# Minibinder variants against a Bacteroidota 3-hydroxyacyl-ACP dehydratase

Target, 3-hydroxyacyl-ACP dehydratase: MNGLQTLFTLLDPPTVGTNNATVRVRIDAGHRLFSGHFPDRPVLPGVVMAHIATLIISGMTGTPMRIVTARAIKFLSPVDPHLTPELTFTAELRPGDNDTGVEVRATAGETTVMKLTASVIRDER

Starting binder: MKITIRPFANGEIEITIELPGRLDDLDLNEILEIQEVTETVKRRAKKRGWKPENITIKLKIKEEN

All structures and binding outcomes here were predicted by computation, and none was measured.

## The binder's third strand and the loop before it

The first variant made the substitution Ile55Val in the binder's third strand, where isoleucine only grazed target Ile73 and Lys74. In this binder, it was predicted to leave binding about the same, and the starting design remained the parent sequence. Valine grazed the same residues, suggesting that the extra carbon had contributed little.

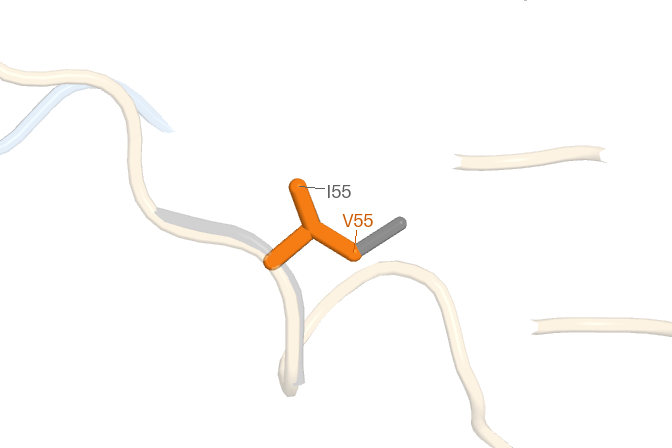
Binder Ile55Val, with no target residue near enough to draw; close-ups show the old side chain in gray, the new one in orange and target residues in blue. Here and below, any dashes link polar atoms that lie close in one sampled model; the text follows the consensus of the predictions, so the two can differ.

Pro52Gly replaced a binder loop residue that rested against target Leu76. For predicted binding, this was harmful, and proline stayed. Glycine made no lasting contact. Although binder Leu23 picked up target Val47, hydrogen bonds were lost from binder Glu53 and Thr56 to target Lys74, and between the backbones of binder Ile61 and target Val68. Proline probably supplied both a nonpolar contact and the rigidity to position the following strand.

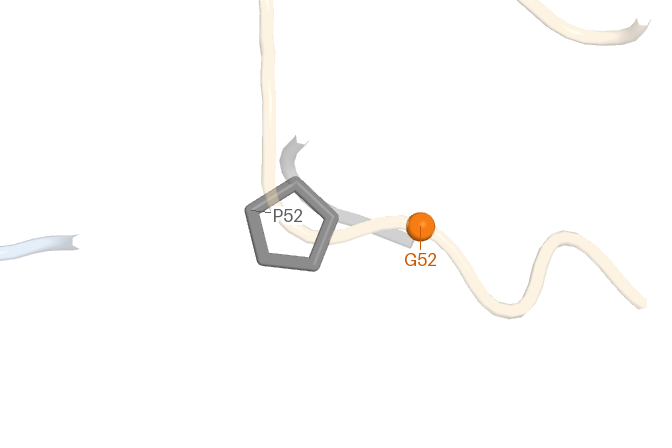
Binder Pro52Gly, with the old binder laid onto the new pose and no target residue near enough to draw.

Next door, Lys51Pro changed a residue with no steady hold on the target. With it, the design ended up a stronger predicted binder and became the parent sequence. Pro51 made no steady contact either, but binder Glu53 now lay against target Leu76. A second proline may have stiffened the loop in a shape suited to that surface.

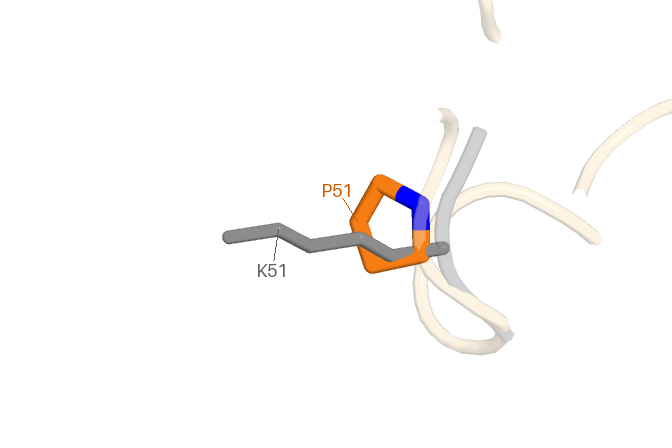
Binder Lys51Pro, with no target residue near enough to draw.

## The binder's helix and the loop leading into it

Leu32Tyr altered a binder helix residue that leaned on target His37. In this binder, it did not appreciably alter modelled binding, and it was set aside. Tyrosine kept His37, reached target Gly36 and hydrogen-bonded to the backbone of target Leu33. The site accommodated the ring, but the added contacts brought no evident advantage.

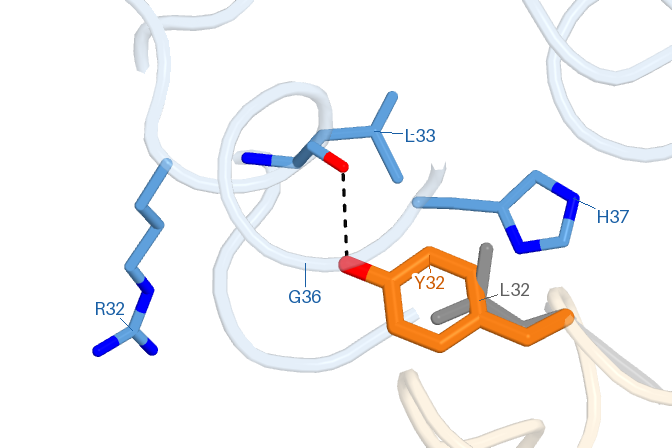
Binder Leu32Tyr beside target Arg32, Leu33, Gly36 and His37.

Leu23Ser changed a binder loop residue that nestled against target Met1 and Ala50. For predicted binding, it was severely harmful, and leucine was retained. The variant could not be placed reliably on the target, so no new contacts could be assigned. Leucine probably anchored the loop in a nonpolar patch that a small polar side chain could not fill.

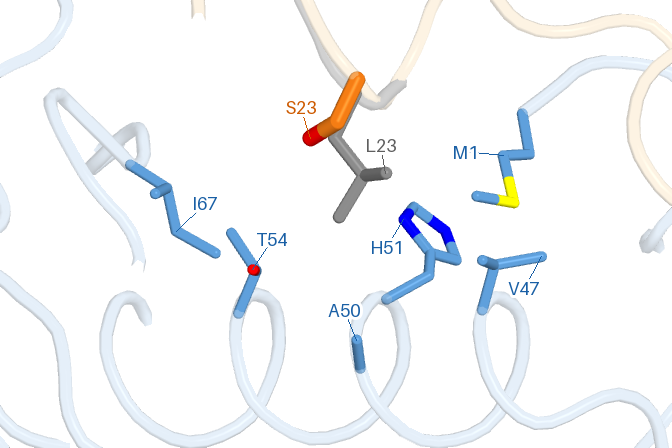
Binder Leu23Ser with target Met1, Val47, Ala50, His51, Thr54 and Ile67.

## The binder's second and third strands

Ile13Val shortened a residue in the binder's second strand that had no steady target contact. The resulting design was expected to bind much like the parent sequence, which was kept. Valine also stayed clear of the target. The salt bridge from binder Glu63 to target Arg66 disappeared without evident cost.

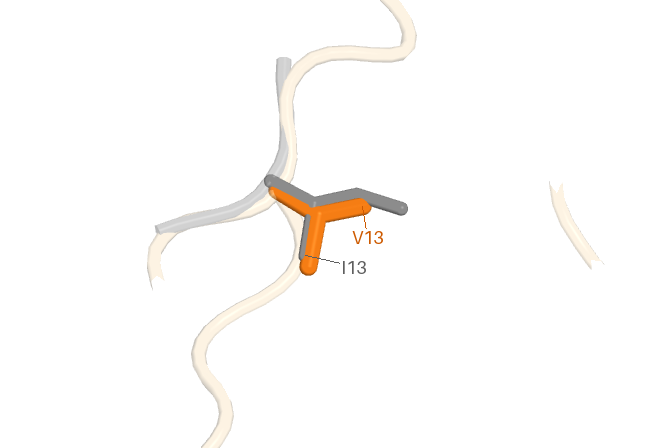
Binder Ile13Val, with no target residue near enough to draw.

Ile55Val was then tried with Pro51 present, the isoleucine still only brushing target Ile73 and Lys74. In this binder, it made little difference to computed binding and was not adopted. Valine brushed the same pair. Binder Lys42 gained a hydrogen bond to the backbone of target Phe75, while binder Asp24 and Glu63 lost their polar links to target His51 and Arg66, respectively. These shifts either offset one another or mattered little.

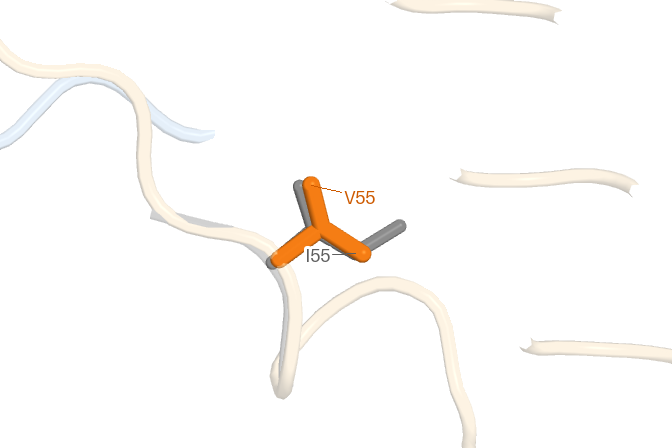
Binder Ile55Val on the Pro51 background, with no target residue near enough to draw.

## Around target Phe75, Val47 and Ile73

Thr38Ile changed a binder helix residue that had no consistent contact with the target. For predicted binding, it was beneficial, and the variant became the parent sequence. Isoleucine settled against target Phe75, probably because a longer, wholly nonpolar side chain could cover the aromatic ring. Binder Lys42 gained its hydrogen bond to the Phe75 backbone and binder Asp24 lost its bond to target His51, but both shifts had also accompanied Ile55Val, making the new packing the likelier explanation.

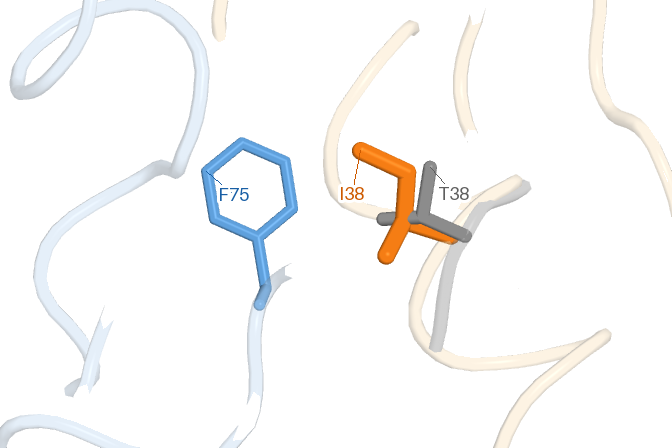
Binder Thr38Ile beside target Phe75.

Leu23Thr + Ile31Phe + Leu32Ile + Lys42Arg changed four contacting binder residues. Leu23 had touched target Met1 and Ala50; Ile31 had sat among target Met1, Pro45, Val47 and Val48; Leu32 had met target His37; and Lys42 had lain against target Phe75, bonding to its backbone. Together they gave a far weaker predicted binder, and none was kept.

Thr23 traded its nonpolar contacts for a hydrogen bond to target His51. Phe31 kept Val47 and Val48 but exchanged Met1 and Pro45 for target Asn2 and Leu4. Ile32 moved to target Leu33, and Arg42 only skimmed target Phe75 and Pro78. New packing by binder Leu28 did not compensate. No substitution could be singled out, although the earlier serine result made the loss of Leu23 a plausible contributor.

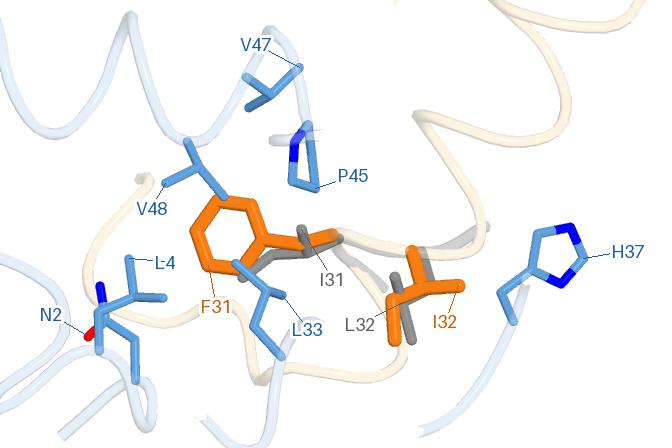
Binder Ile31Phe and Leu32Ile with target Asn2, Leu4, Leu33, His37, Pro45, Val47 and Val48.

Leu26Lys introduced a charge at a binder loop position that lightly touched target Met1, Asn2 and Val47. In this binder, it sharply reduced predicted binding and was dropped. Lysine stayed near Met1 and Asn2 but left Val47. Binder Leu23 lost target Ala50, and binder Ile31 lost target Pro45 and Val48, despite new contacts from binder Leu28 and Gln35. Leucine may have supported the surrounding nonpolar cluster more than its own light contacts suggested.

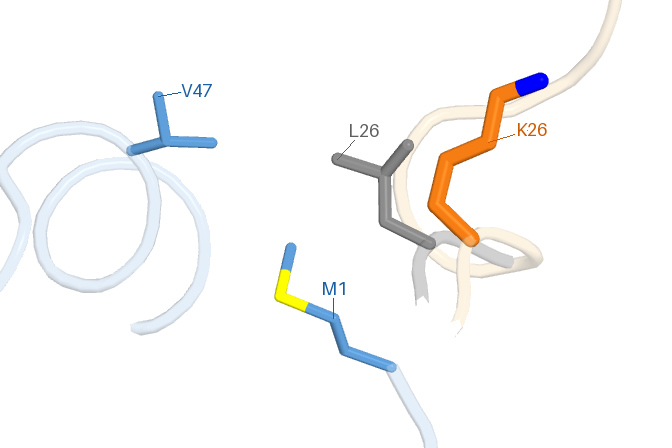
Binder Leu26Lys beside target Met1 and Val47.

Ile57Val trimmed a binder strand residue that packed against target Ile73 and Phe75 and shared a backbone hydrogen bond with Ile73. For modelled binding, it was inconsequential, and the parent sequence stood. Valine preserved all these contacts, consistent with either branched, strand-favoring side chain being sufficient.

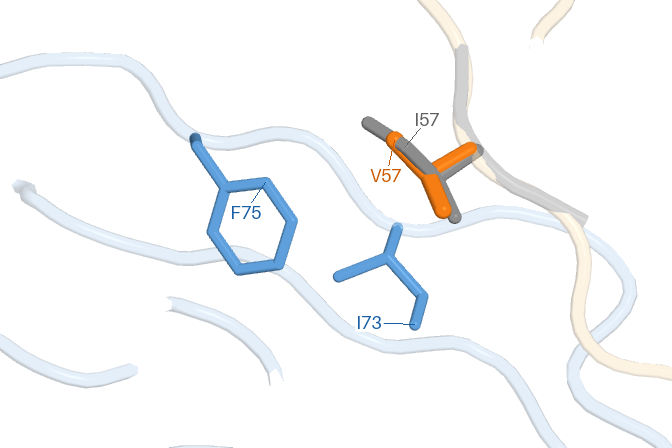
Binder Ile57Val beside target Ile73 and Phe75.

Leu32Tyr + Lys42Leu + Ile55Val + Ile57Val combined three earlier substitutions with a new one. Binder Leu32 had touched target His37, Lys42 had packed and hydrogen-bonded at target Phe75, Ile55 had grazed target Ile73 and Lys74, and Ile57 had engaged Ile73 and Phe75. With all four swapped in, the design was predicted to bind more strongly and became the parent sequence.

Tyr32 again reached target Gly36, His37 and the Leu33 backbone, and both valines kept their predecessors' contacts. Leu42 gave up the hydrogen bond and only skimmed Phe75. Binder Leu26 now packed against target Val47, and binder Glu36 against target His37. Three of the substitutions had been neutral singly, but Lys42Leu was never tested alone, so the gain could have come from it or from the combination.

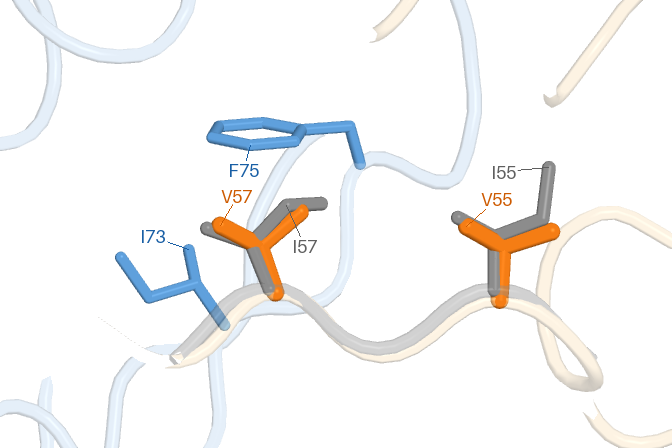
Binder Ile57Val and Ile55Val with target Ile73 and Phe75.

## The target's charged patch and the adjoining surface

Asp25Glu lengthened a binder loop residue that formed a salt bridge with target Arg125. In this binder, it left predicted binding essentially unchanged and was not retained. Glutamate kept the bridge, and binder Asp24 formed another to the same arginine. Binder Leu23 and Tyr32 added packing on target His51 and Leu33, respectively. The flexible arginine apparently accommodated either length of acid.

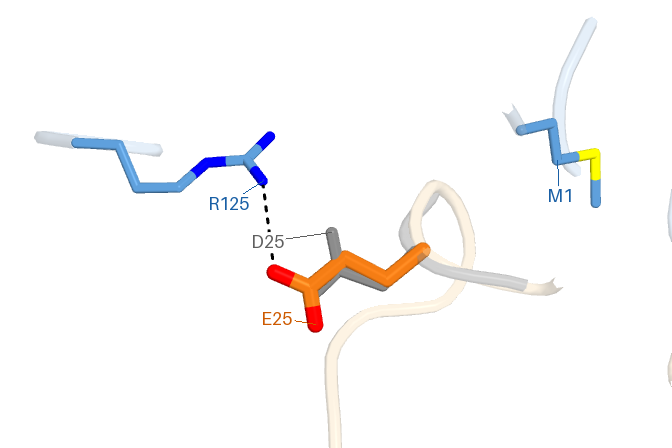
Binder Asp25Glu with target Met1 and Arg125.

Pro20Ile changed a residue in the binder's second strand that made no steady target contact. For computed binding, it was beneficial, and it was carried into the parent sequence. Ile20 made no steady contact either. Binder Arg22 gained packing on target Asp123 and binder Glu63 on target Arg66, while binder Ile61 shifted its packing from target Val68 to Ile67. Isoleucine suits a strand better than proline does, so the benefit may have come through the binder's own fold.

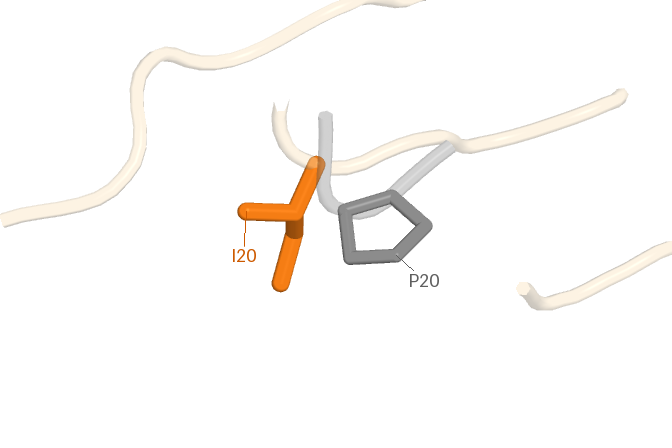
Binder Pro20Ile, with no target residue near enough to draw.

Arg22His replaced a binder loop residue that formed a salt bridge with target Asp123 while lying against the like-charged target Arg66 and Arg125. The variant ended up with predicted binding similar to that of the parent sequence, so arginine stayed. Histidine packed against both target arginines and hydrogen-bonded to Asp123 and Arg125, while binder Asp24 gained a salt bridge to Arg125. Reduced repulsion and the new bonds may have balanced the lost bridge.

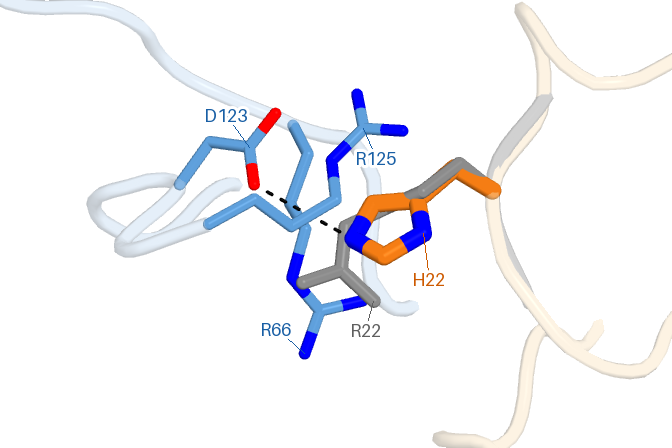
Binder Arg22His among target Arg66, Asp123 and Arg125.

In Leu26Ala + Tyr32His + Ile34Ala + Asn54Asp, binder Leu26 and Ile34 had both packed against target Val47, with Leu26 also sharing a backbone hydrogen bond with target Met1. Binder Tyr32 had contacted target Leu33, Gly36 and His37, and Asn54 had grazed target Lys74. In this binder, the set greatly reduced predicted binding and was discarded.

Ala26 only brushed target Met1 and Asn2, Ala34 scarcely reached Val47, and binder Ile31 lost Val47 too. His32 kept Leu33 and His37 but not Gly36, and Asp54 made no steady contact. Along the binder's strand, some packing was gained and some lost. Uncovering Val47 was a likely cause, in keeping with Leu26Lys, though no substitution was isolated.

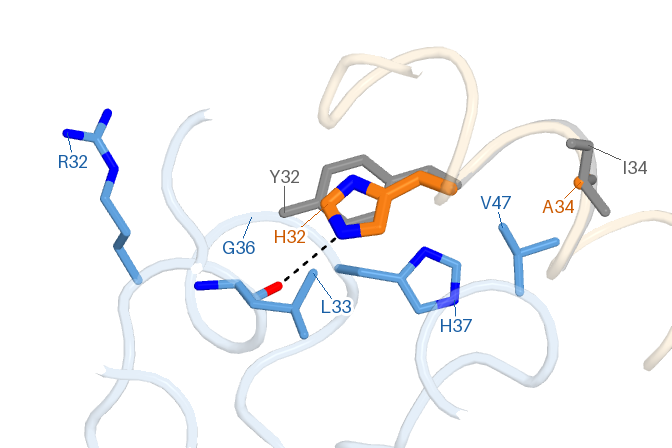
Binder Tyr32His and Ile34Ala with target Arg32, Leu33, Gly36, His37 and Val47.

## What the predictions favor at this interface

The best design carried Pro20Ile + Leu32Tyr + Thr38Ile + Lys42Leu + Lys51Pro + Ile55Val + Ile57Val. It had a confidently modelled interface and was predicted to bind far better than the starting design.

Best sequence: MKITIRPFANGEIEITIELIGRLDDLDLNEIYEIQEVIETVLRRAKKRGWPPENVTVKLKIKEEN

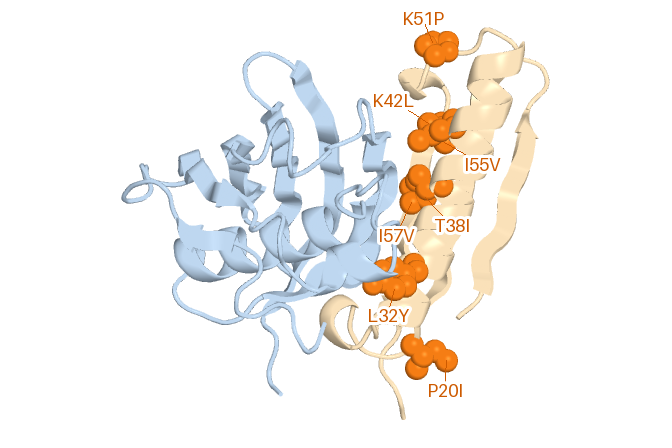
The whole final complex, with the target in pale blue, the binder in pale orange and side chains that differ from the start as orange spheres.

The predictions favored nonpolar coverage of target Met1, Pro45, Val47, Val48 and Ala50, supplied by binder Leu23, Leu26, Ile31 and Ile34. Evidence was strongest for the two leucines, since the other positions changed only in combinations. Beside this cluster, binder Gln35 hydrogen-bonded to the backbone of target Gly46, though it was never varied.

Along the target's strand edge, the models paired the backbones of binder residues 57, 59 and 61 with target Ile73, Ala70 and Val68. Target Phe75 favored isoleucine over threonine at binder position 38, with isoleucine or valine at 57. Prolines were preferred at binder positions 51 and 52, near target Leu76, and isoleucine at 20, away from direct contact.

The polar margins were more permissive, accepting either acid at binder position 25 and arginine or histidine at 22. Position 32 took leucine or tyrosine against target His37. The predictions argued against small polar residues at binder position 23, lysine at 26, glycine at 52 and, less certainly, trimming the side chains that covered target Val47.